Side-chain edits to a minibinder against a DUF1330 protein

The starting design is a 66-residue helical minibinder that lays its first helix across a helical segment and neighbouring strands of its target, a DUF1330 domain-containing protein from Rhodobacterales. Nothing here is measured in an assay; all structures and effects on binding are model predictions.

Target sequence: MTALIVARFDVKNAEKMNAYATAAGPTVLAHGGEFVAMGEKVGALVGEEEKQSVAMVRFPDVASAKTWFASPEYTACKSLREEAAEMQFTLYETD

Starting design: SETIKELEMKLIKYTFMIQKLEYKIKKVASSDDYDKEEYEKLVKELEEVQKKYAEAFEKLEELKAQ

At one end of the interface, binder Glu8, Met9 and Ile12 cover the region around target Val11 and Ala14. In the middle, binder Thr15 hydrogen-bonds to target Asn18, while binder Phe16, Gln19 and Lys20 surround target Phe35. Farther along, binder Tyr23 rests on target Leu29. From the second helix, binder Lys64 forms a salt bridge with target Glu15. All edits are to the binder, and each is made on the best design so far, called the current lead.

Design 1. With Lys13→Glu in place, predicted binding is weaker than for the starting design. Both side chains only graze target Met38, so the direct contact explains little. Nearby, binder Ile12 loses target Ala14 and binder Gln19 loses target Phe35, suggesting that the charge reversal acts indirectly.

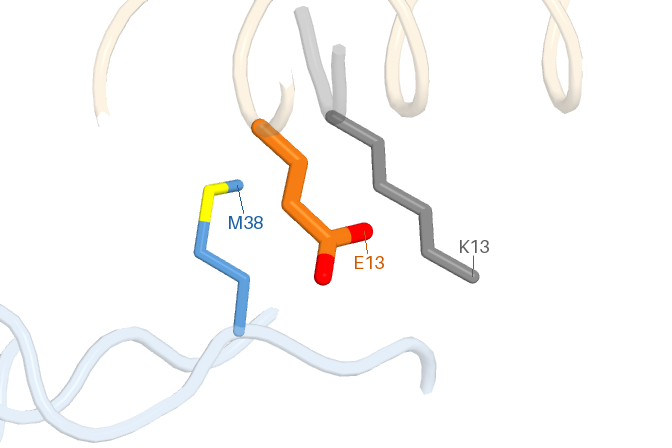
Lys13→Glu beside target Met38, with the old side chain in gray, the new one in orange and target residues in blue. Here and below, any dashes link polar atoms that lie close in one sampled model; the description keeps to bonds found in a majority of the models.

Design 2. The model suggests that Leu11→Val/Lys20→Arg/Tyr23→Arg leaves affinity far lower than before. No reliable docked arrangement emerges. The edits replace the side chains lying on target Phe35 and Leu29 and put a weaker helix former near target Asn18, but their effects cannot be separated.

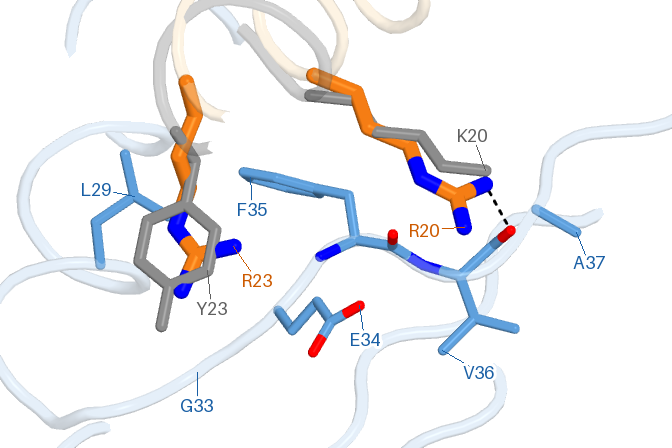
Lys20→Arg and Tyr23→Arg with target Leu29 and Gly33 through Ala37.

Design 3. The binder with Glu8→Lys is predicted to fall far short of the current lead. The glutamate lies against target Ala14, whereas with lysine the model cannot place the binder with confidence. That modest contact does not explain so large an effect, though charge may matter here.

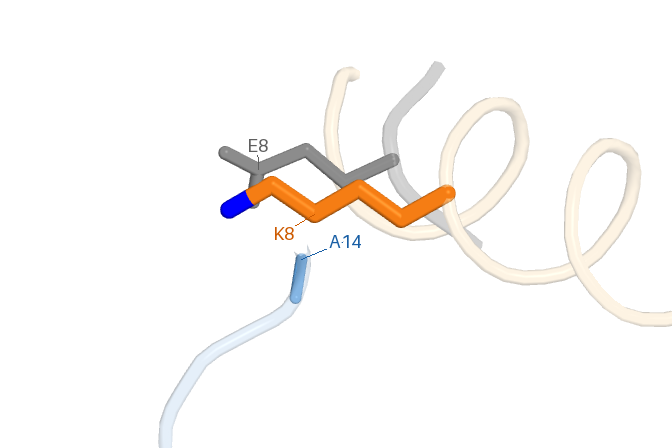
Glu8→Lys beside target Ala14.

Design 4. With Gln19→Leu in place, predicted binding is stronger than for the current lead. Glutamine hydrogen-bonds to the backbone of target Ala21 and touches target Phe35. Leucine gives up the bond but fits against target Gly25, Leu29 and Phe35. Filling this nonpolar patch with a compact, branched side chain appears to be worth more. This design becomes the current lead.

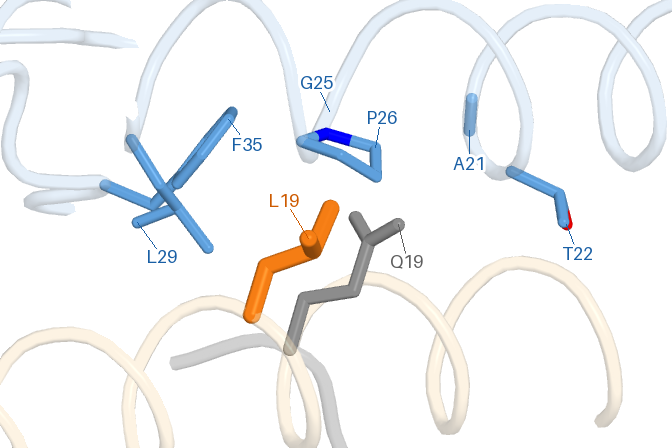
Gln19→Leu among target Ala21, Gly25, Leu29 and Phe35.

Design 5. The model suggests that Lys5→His/Lys27→Met/Glu61→Lys leaves affinity about where it was. None of these positions, spread over both helices, keeps in contact with the target before or after, which probably explains their tolerance. The edits are not retained.

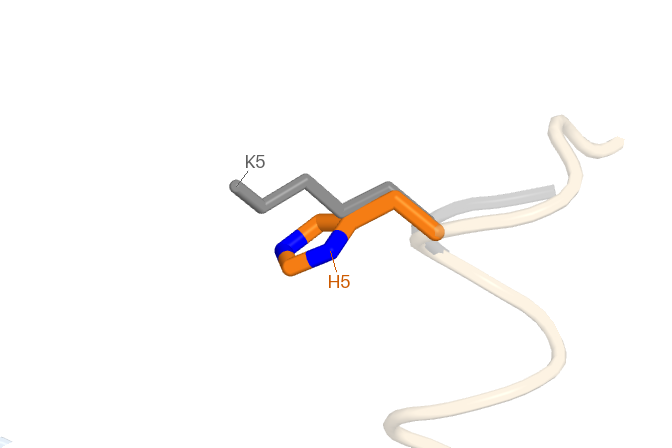
Lys5→His, with no target residue close enough to be drawn.

Design 6. The binder with Leu11→Ile/Lys13→Pro/Lys20→Gln is expected to underperform the current lead. Gln20 adds contact with target Leu29 and a hydrogen bond to the backbone of target Phe35, but the binder shifts and its Ile12 leaves target Ala14 and Asn18. Proline, which cannot donate a helical hydrogen bond, is a plausible but unproven cause of the decline.

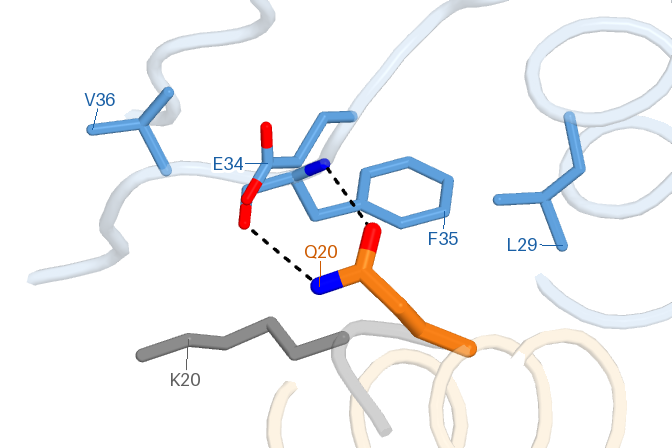
Lys20→Gln near target Leu29, Glu34, Phe35 and Val36.

Design 7. With Thr3→Ser/Leu19→Gly/Lys20→Met in place, predicted binding is much weaker than for the current lead. Position 3 lies off the interface. Met20 reaches target Leu29 as well as Phe35, but Gly19 has no side chain to fill the space leucine occupied, and the binder shifts. The emptied patch probably contributes to the loss.

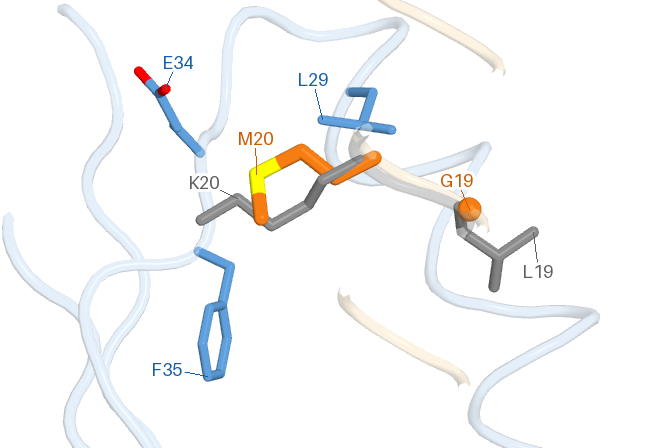
Lys20→Met and Leu19→Gly near target Leu29, Glu34 and Phe35, with the old binder laid onto the new pose.

Design 8. The model suggests that Glu8→Asp/Ile12→Val/Leu19→Trp leaves affinity lower than before. Trp19 extends to target Pro26 and Asp8 hydrogen-bonds to target Asn18, but the smaller Val12 misses target Ala14. Binder Thr15 and Tyr53 lose their hydrogen bonds to target Asn18, and binder Lys26 loses its bond to the backbone of target Leu29. These losses may outweigh the gains.

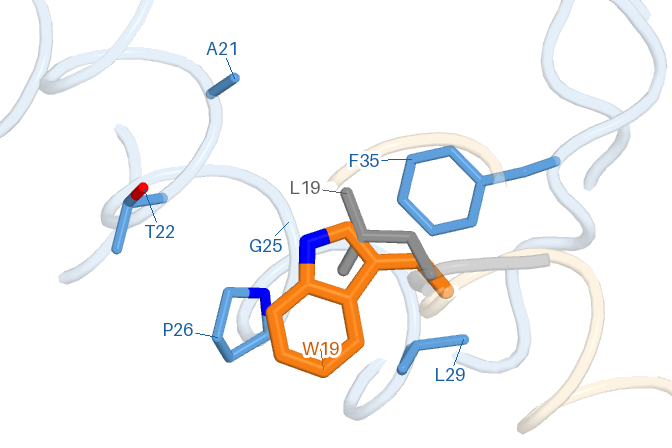
Leu19→Trp among target Gly25, Pro26, Leu29 and Phe35.

Design 9. The binder with Phe16→Leu/Tyr23→His/Glu37→Ala is predicted to roughly match the current lead. Phe16 spans target Phe35 through Met38, whereas Leu16 touches only Phe35. His23 keeps target Leu29 but gives up Gly33 and Glu34, and binder position 37 faces no target residue. New contacts from binder Met9 to target Met38 and Glu40 may compensate. The current lead stands.

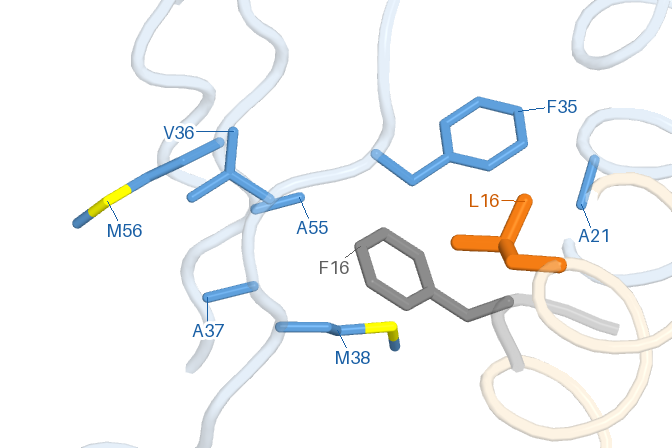
Phe16→Leu near target Ala21 and Phe35 through Met38.

Design 10. With Tyr23→His alone in place, predicted binding is far weaker than for the current lead. The smaller ring again touches only target Leu29, and binder Lys26 loses its hydrogen bond to that residue's backbone. Since design 9 tolerates the same histidine, its cost evidently depends on the accompanying edits.

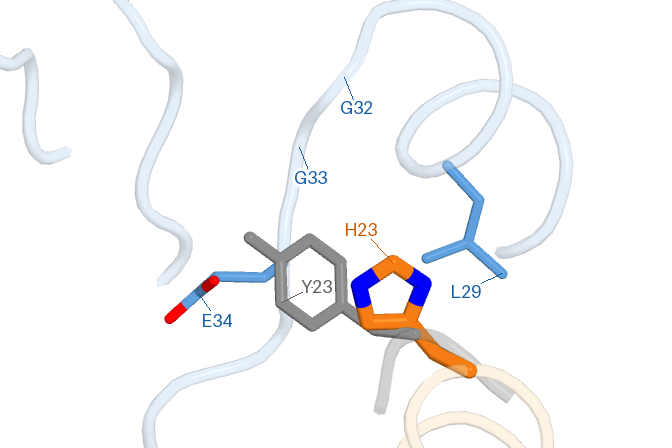
Tyr23→His beside target Leu29, Gly33 and Glu34.

Design 11. The model suggests that Phe16→Gln leaves affinity lower than before. Glutamine keeps only target Phe35 from the stretch phenylalanine covers, and binder Leu19 loses target Gly25 and Phe35. Leucine in design 9 also covers less ground, so the likelier problem is a polar amide on a nonpolar surface.

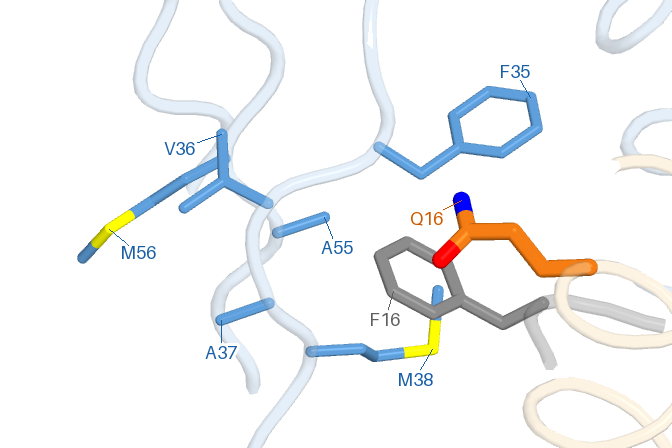
Phe16→Gln beside target Phe35 through Met38.

Design 12. The binder with Leu19→Met is expected to fall well below the current lead. Methionine keeps target Phe35 but trades Gly25 and Leu29 for Ala21. The hydrogen bonds from binder Lys26 and Tyr53 to the target also disappear. Both side chains are hydrophobic, so leucine's branched shape appears to matter.

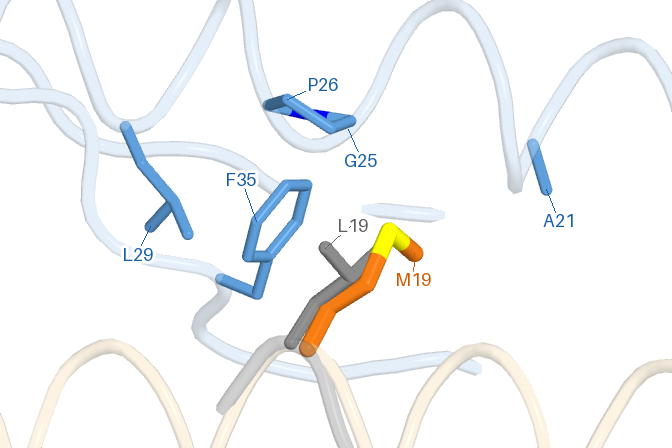
Leu19→Met among target Ala21, Gly25, Leu29 and Phe35.

Design 13. With Glu22→Lys/Tyr23→Asn/Lys26→Trp in place, predicted binding is much weaker than for the current lead. Asn23 finds a hydrogen bond to the backbone of target Phe35 but leaves target Leu29. Lys22 and Trp26 make no lasting contact, removing a light touch on that same leucine and a hydrogen bond to its backbone. Losing hold of it may be the shared cost.

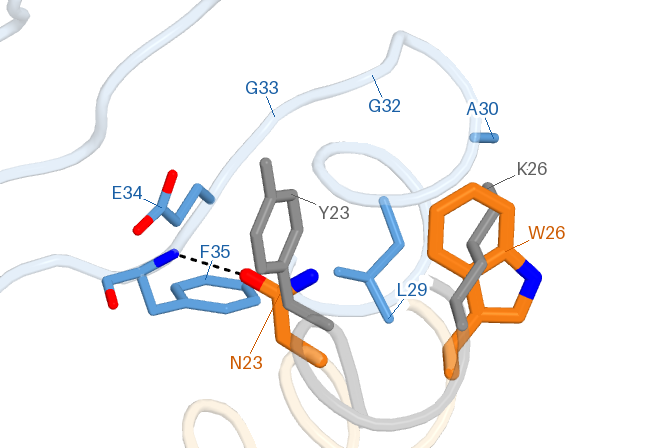
Tyr23→Asn and Lys26→Trp near target Leu29 and Gly33 through Phe35.

Design 14. The model suggests that Lys20→Gln leaves affinity essentially where it was. Lysine touches only target Phe35; glutamine also reaches Leu29 and Glu34 and hydrogen-bonds to the Phe35 backbone. The binder shifts, however, and its Ile12 loses target Ala14 and Asn18, perhaps cancelling the gain. The edit is not retained, but the result points to the other edits as the trouble in design 6.

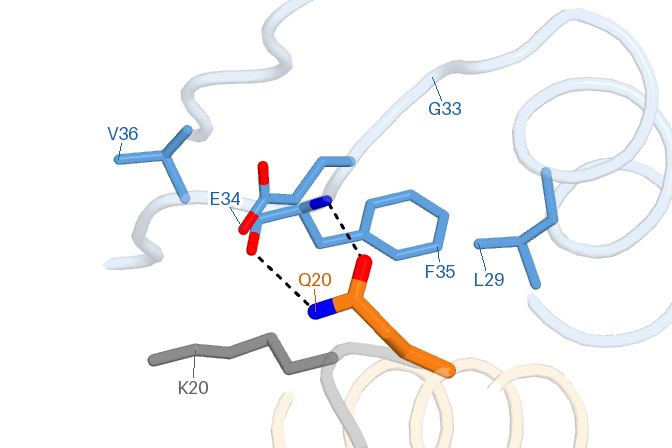
Lys20→Gln near target Leu29, Glu34 and Phe35.

Design 15. The binder with Lys13→Ile is predicted to underperform the current lead. Both residues lie against target Met38, and only the contact between binder Phe16 and target Val36 is lost, which explains little. Together with the glutamate and proline results, this hints that lysine's charge or helix-forming tendency is useful.

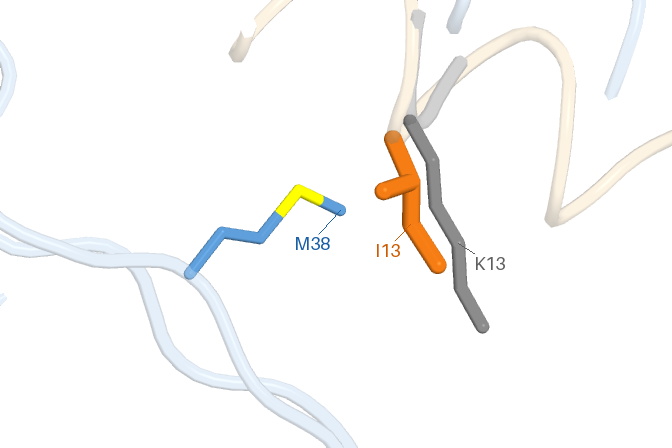
Lys13→Ile beside target Met38.

Design 16. With Ile12→Leu/Lys20→Val/Lys64→Arg in place, predicted binding is far weaker than for the current lead. Val20 still touches target Phe35, and Arg64 keeps the salt bridge to target Glu15. Leu12 holds target Met17 and Met38 but loses Ala14 and Asn18, and the binder shifts. Altered branching at position 12 may be involved, though no edit is isolated.

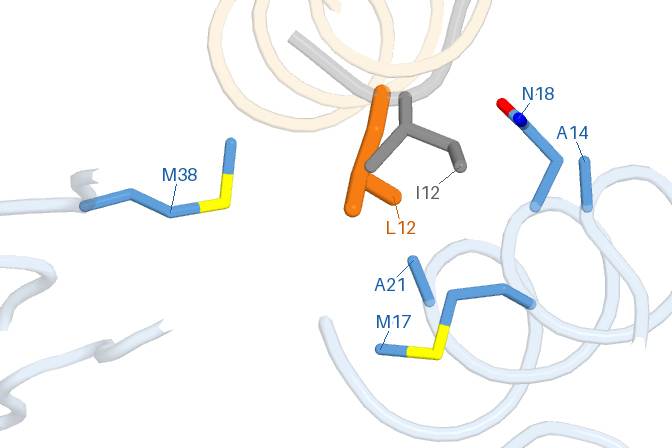
Ile12→Leu among target Ala14, Met17, Asn18 and Met38.

Design 17. The model suggests that Lys5→His leaves affinity about where it was. Neither side chain engages the target consistently, in agreement with design 5. The current lead is kept.

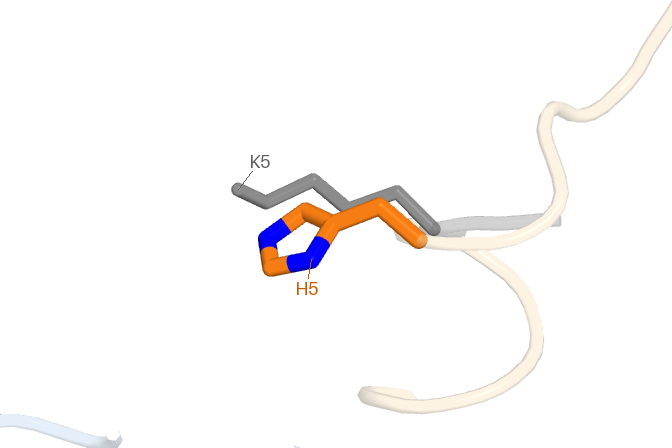
Lys5→His, with no target residue within drawing range.

Design 18. The binder with Phe16→Leu/Lys20→Gln/Tyr23→His is predicted to outbind the current lead. Leu16 sits between target Ala21 and Phe35. Gln20 hydrogen-bonds to the backbone of target Phe35 and touches Leu29 and Glu34, while His23 stays on target Leu29. Binder Met9 gains target Phe9, Val11 and Glu40. Alone, Gln20 is neutral and His23 very costly, so the benefit seems to lie in the combination, perhaps because smaller side chains let the helix settle differently. This design becomes the current lead.

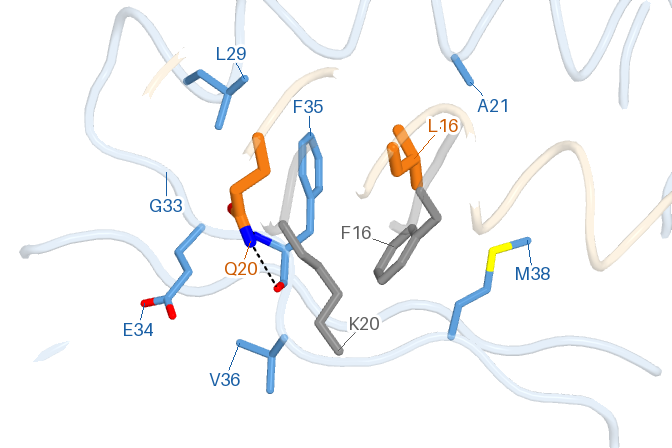
Phe16→Leu and Lys20→Gln near target Ala21, Leu29, Glu34 and Phe35.

Design 19. With Lys5→Leu/Glu8→Val/Leu11→Asn in place, predicted binding is weaker than for the current lead. Position 5 remains peripheral, and Val8 still meets target Ala14. Asn11 loses the hydrogen bond that the Leu11 backbone makes to target Asn18, and binder Met9 loses target Val11. Binder Lys64 regains its salt bridge to target Glu15, apparently too little to compensate.

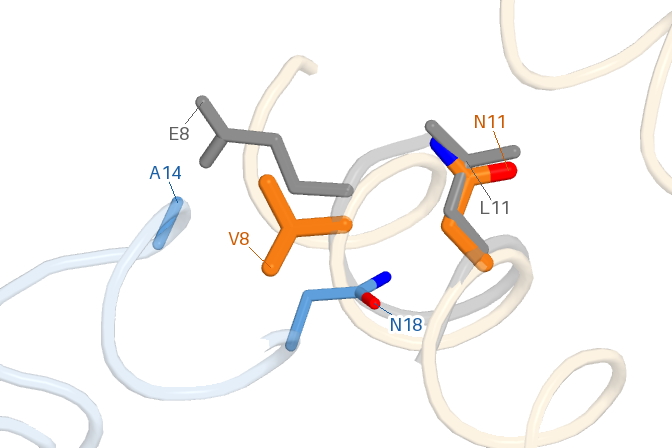
Glu8→Val and Leu11→Asn near target Ala14 and Asn18.

The best design overall is design 18, which carries Phe16→Leu/Gln19→Leu/Lys20→Gln/Tyr23→His. Its interface is modelled with confidence, and its predicted binding is far stronger than that of the starting design.

Final design: SETIKELEMKLIKYTLMILQLEHKIKKVASSDDYDKEEYEKLVKELEEVQKKYAEAFEKLEELKAQ

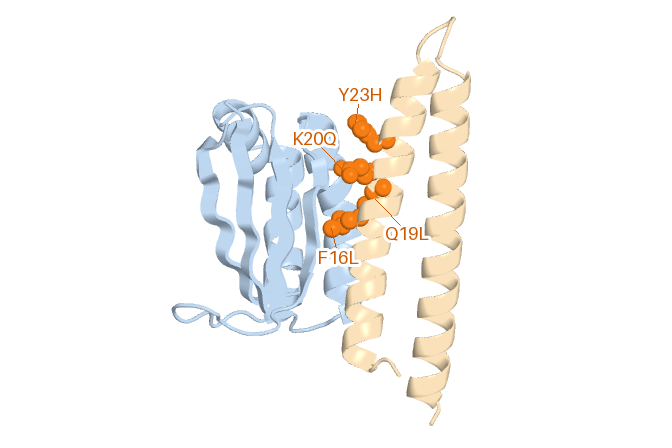
The final complex, with the target in pale blue, the binder in pale orange and side chains that differ from the start as orange spheres.

For this target, the predictions favor a helix with a nonpolar contact face and a few well-placed hydrogen bonds. Binder Met9 covers target Phe9, Val11 and Glu40, and binder Ile12 covers target Met17, Asn18 and Met38. Binder Thr15 and the Leu11 backbone hydrogen-bond to target Asn18. Position 16 suits a hydrophobic side chain against target Phe35. Position 19 favors leucine, which first fills the patch by target Gly25 and Leu29 and finally rests on target Pro26. Binder Gln20, bonded to the target Phe35 backbone, and His23, on target Leu29, are favored as a set with Leu16.

The predictions also favor keeping binder Glu8 and Lys13, although their contacts do not show why. They weigh against glutamine at position 16, methionine at 19, histidine at 23 on its own and, less certainly, glycine or tryptophan at 19 and other branching or size at 12. The edits tried at binder positions 5, 27 and 61, outside the main contact face, offer no predicted gain.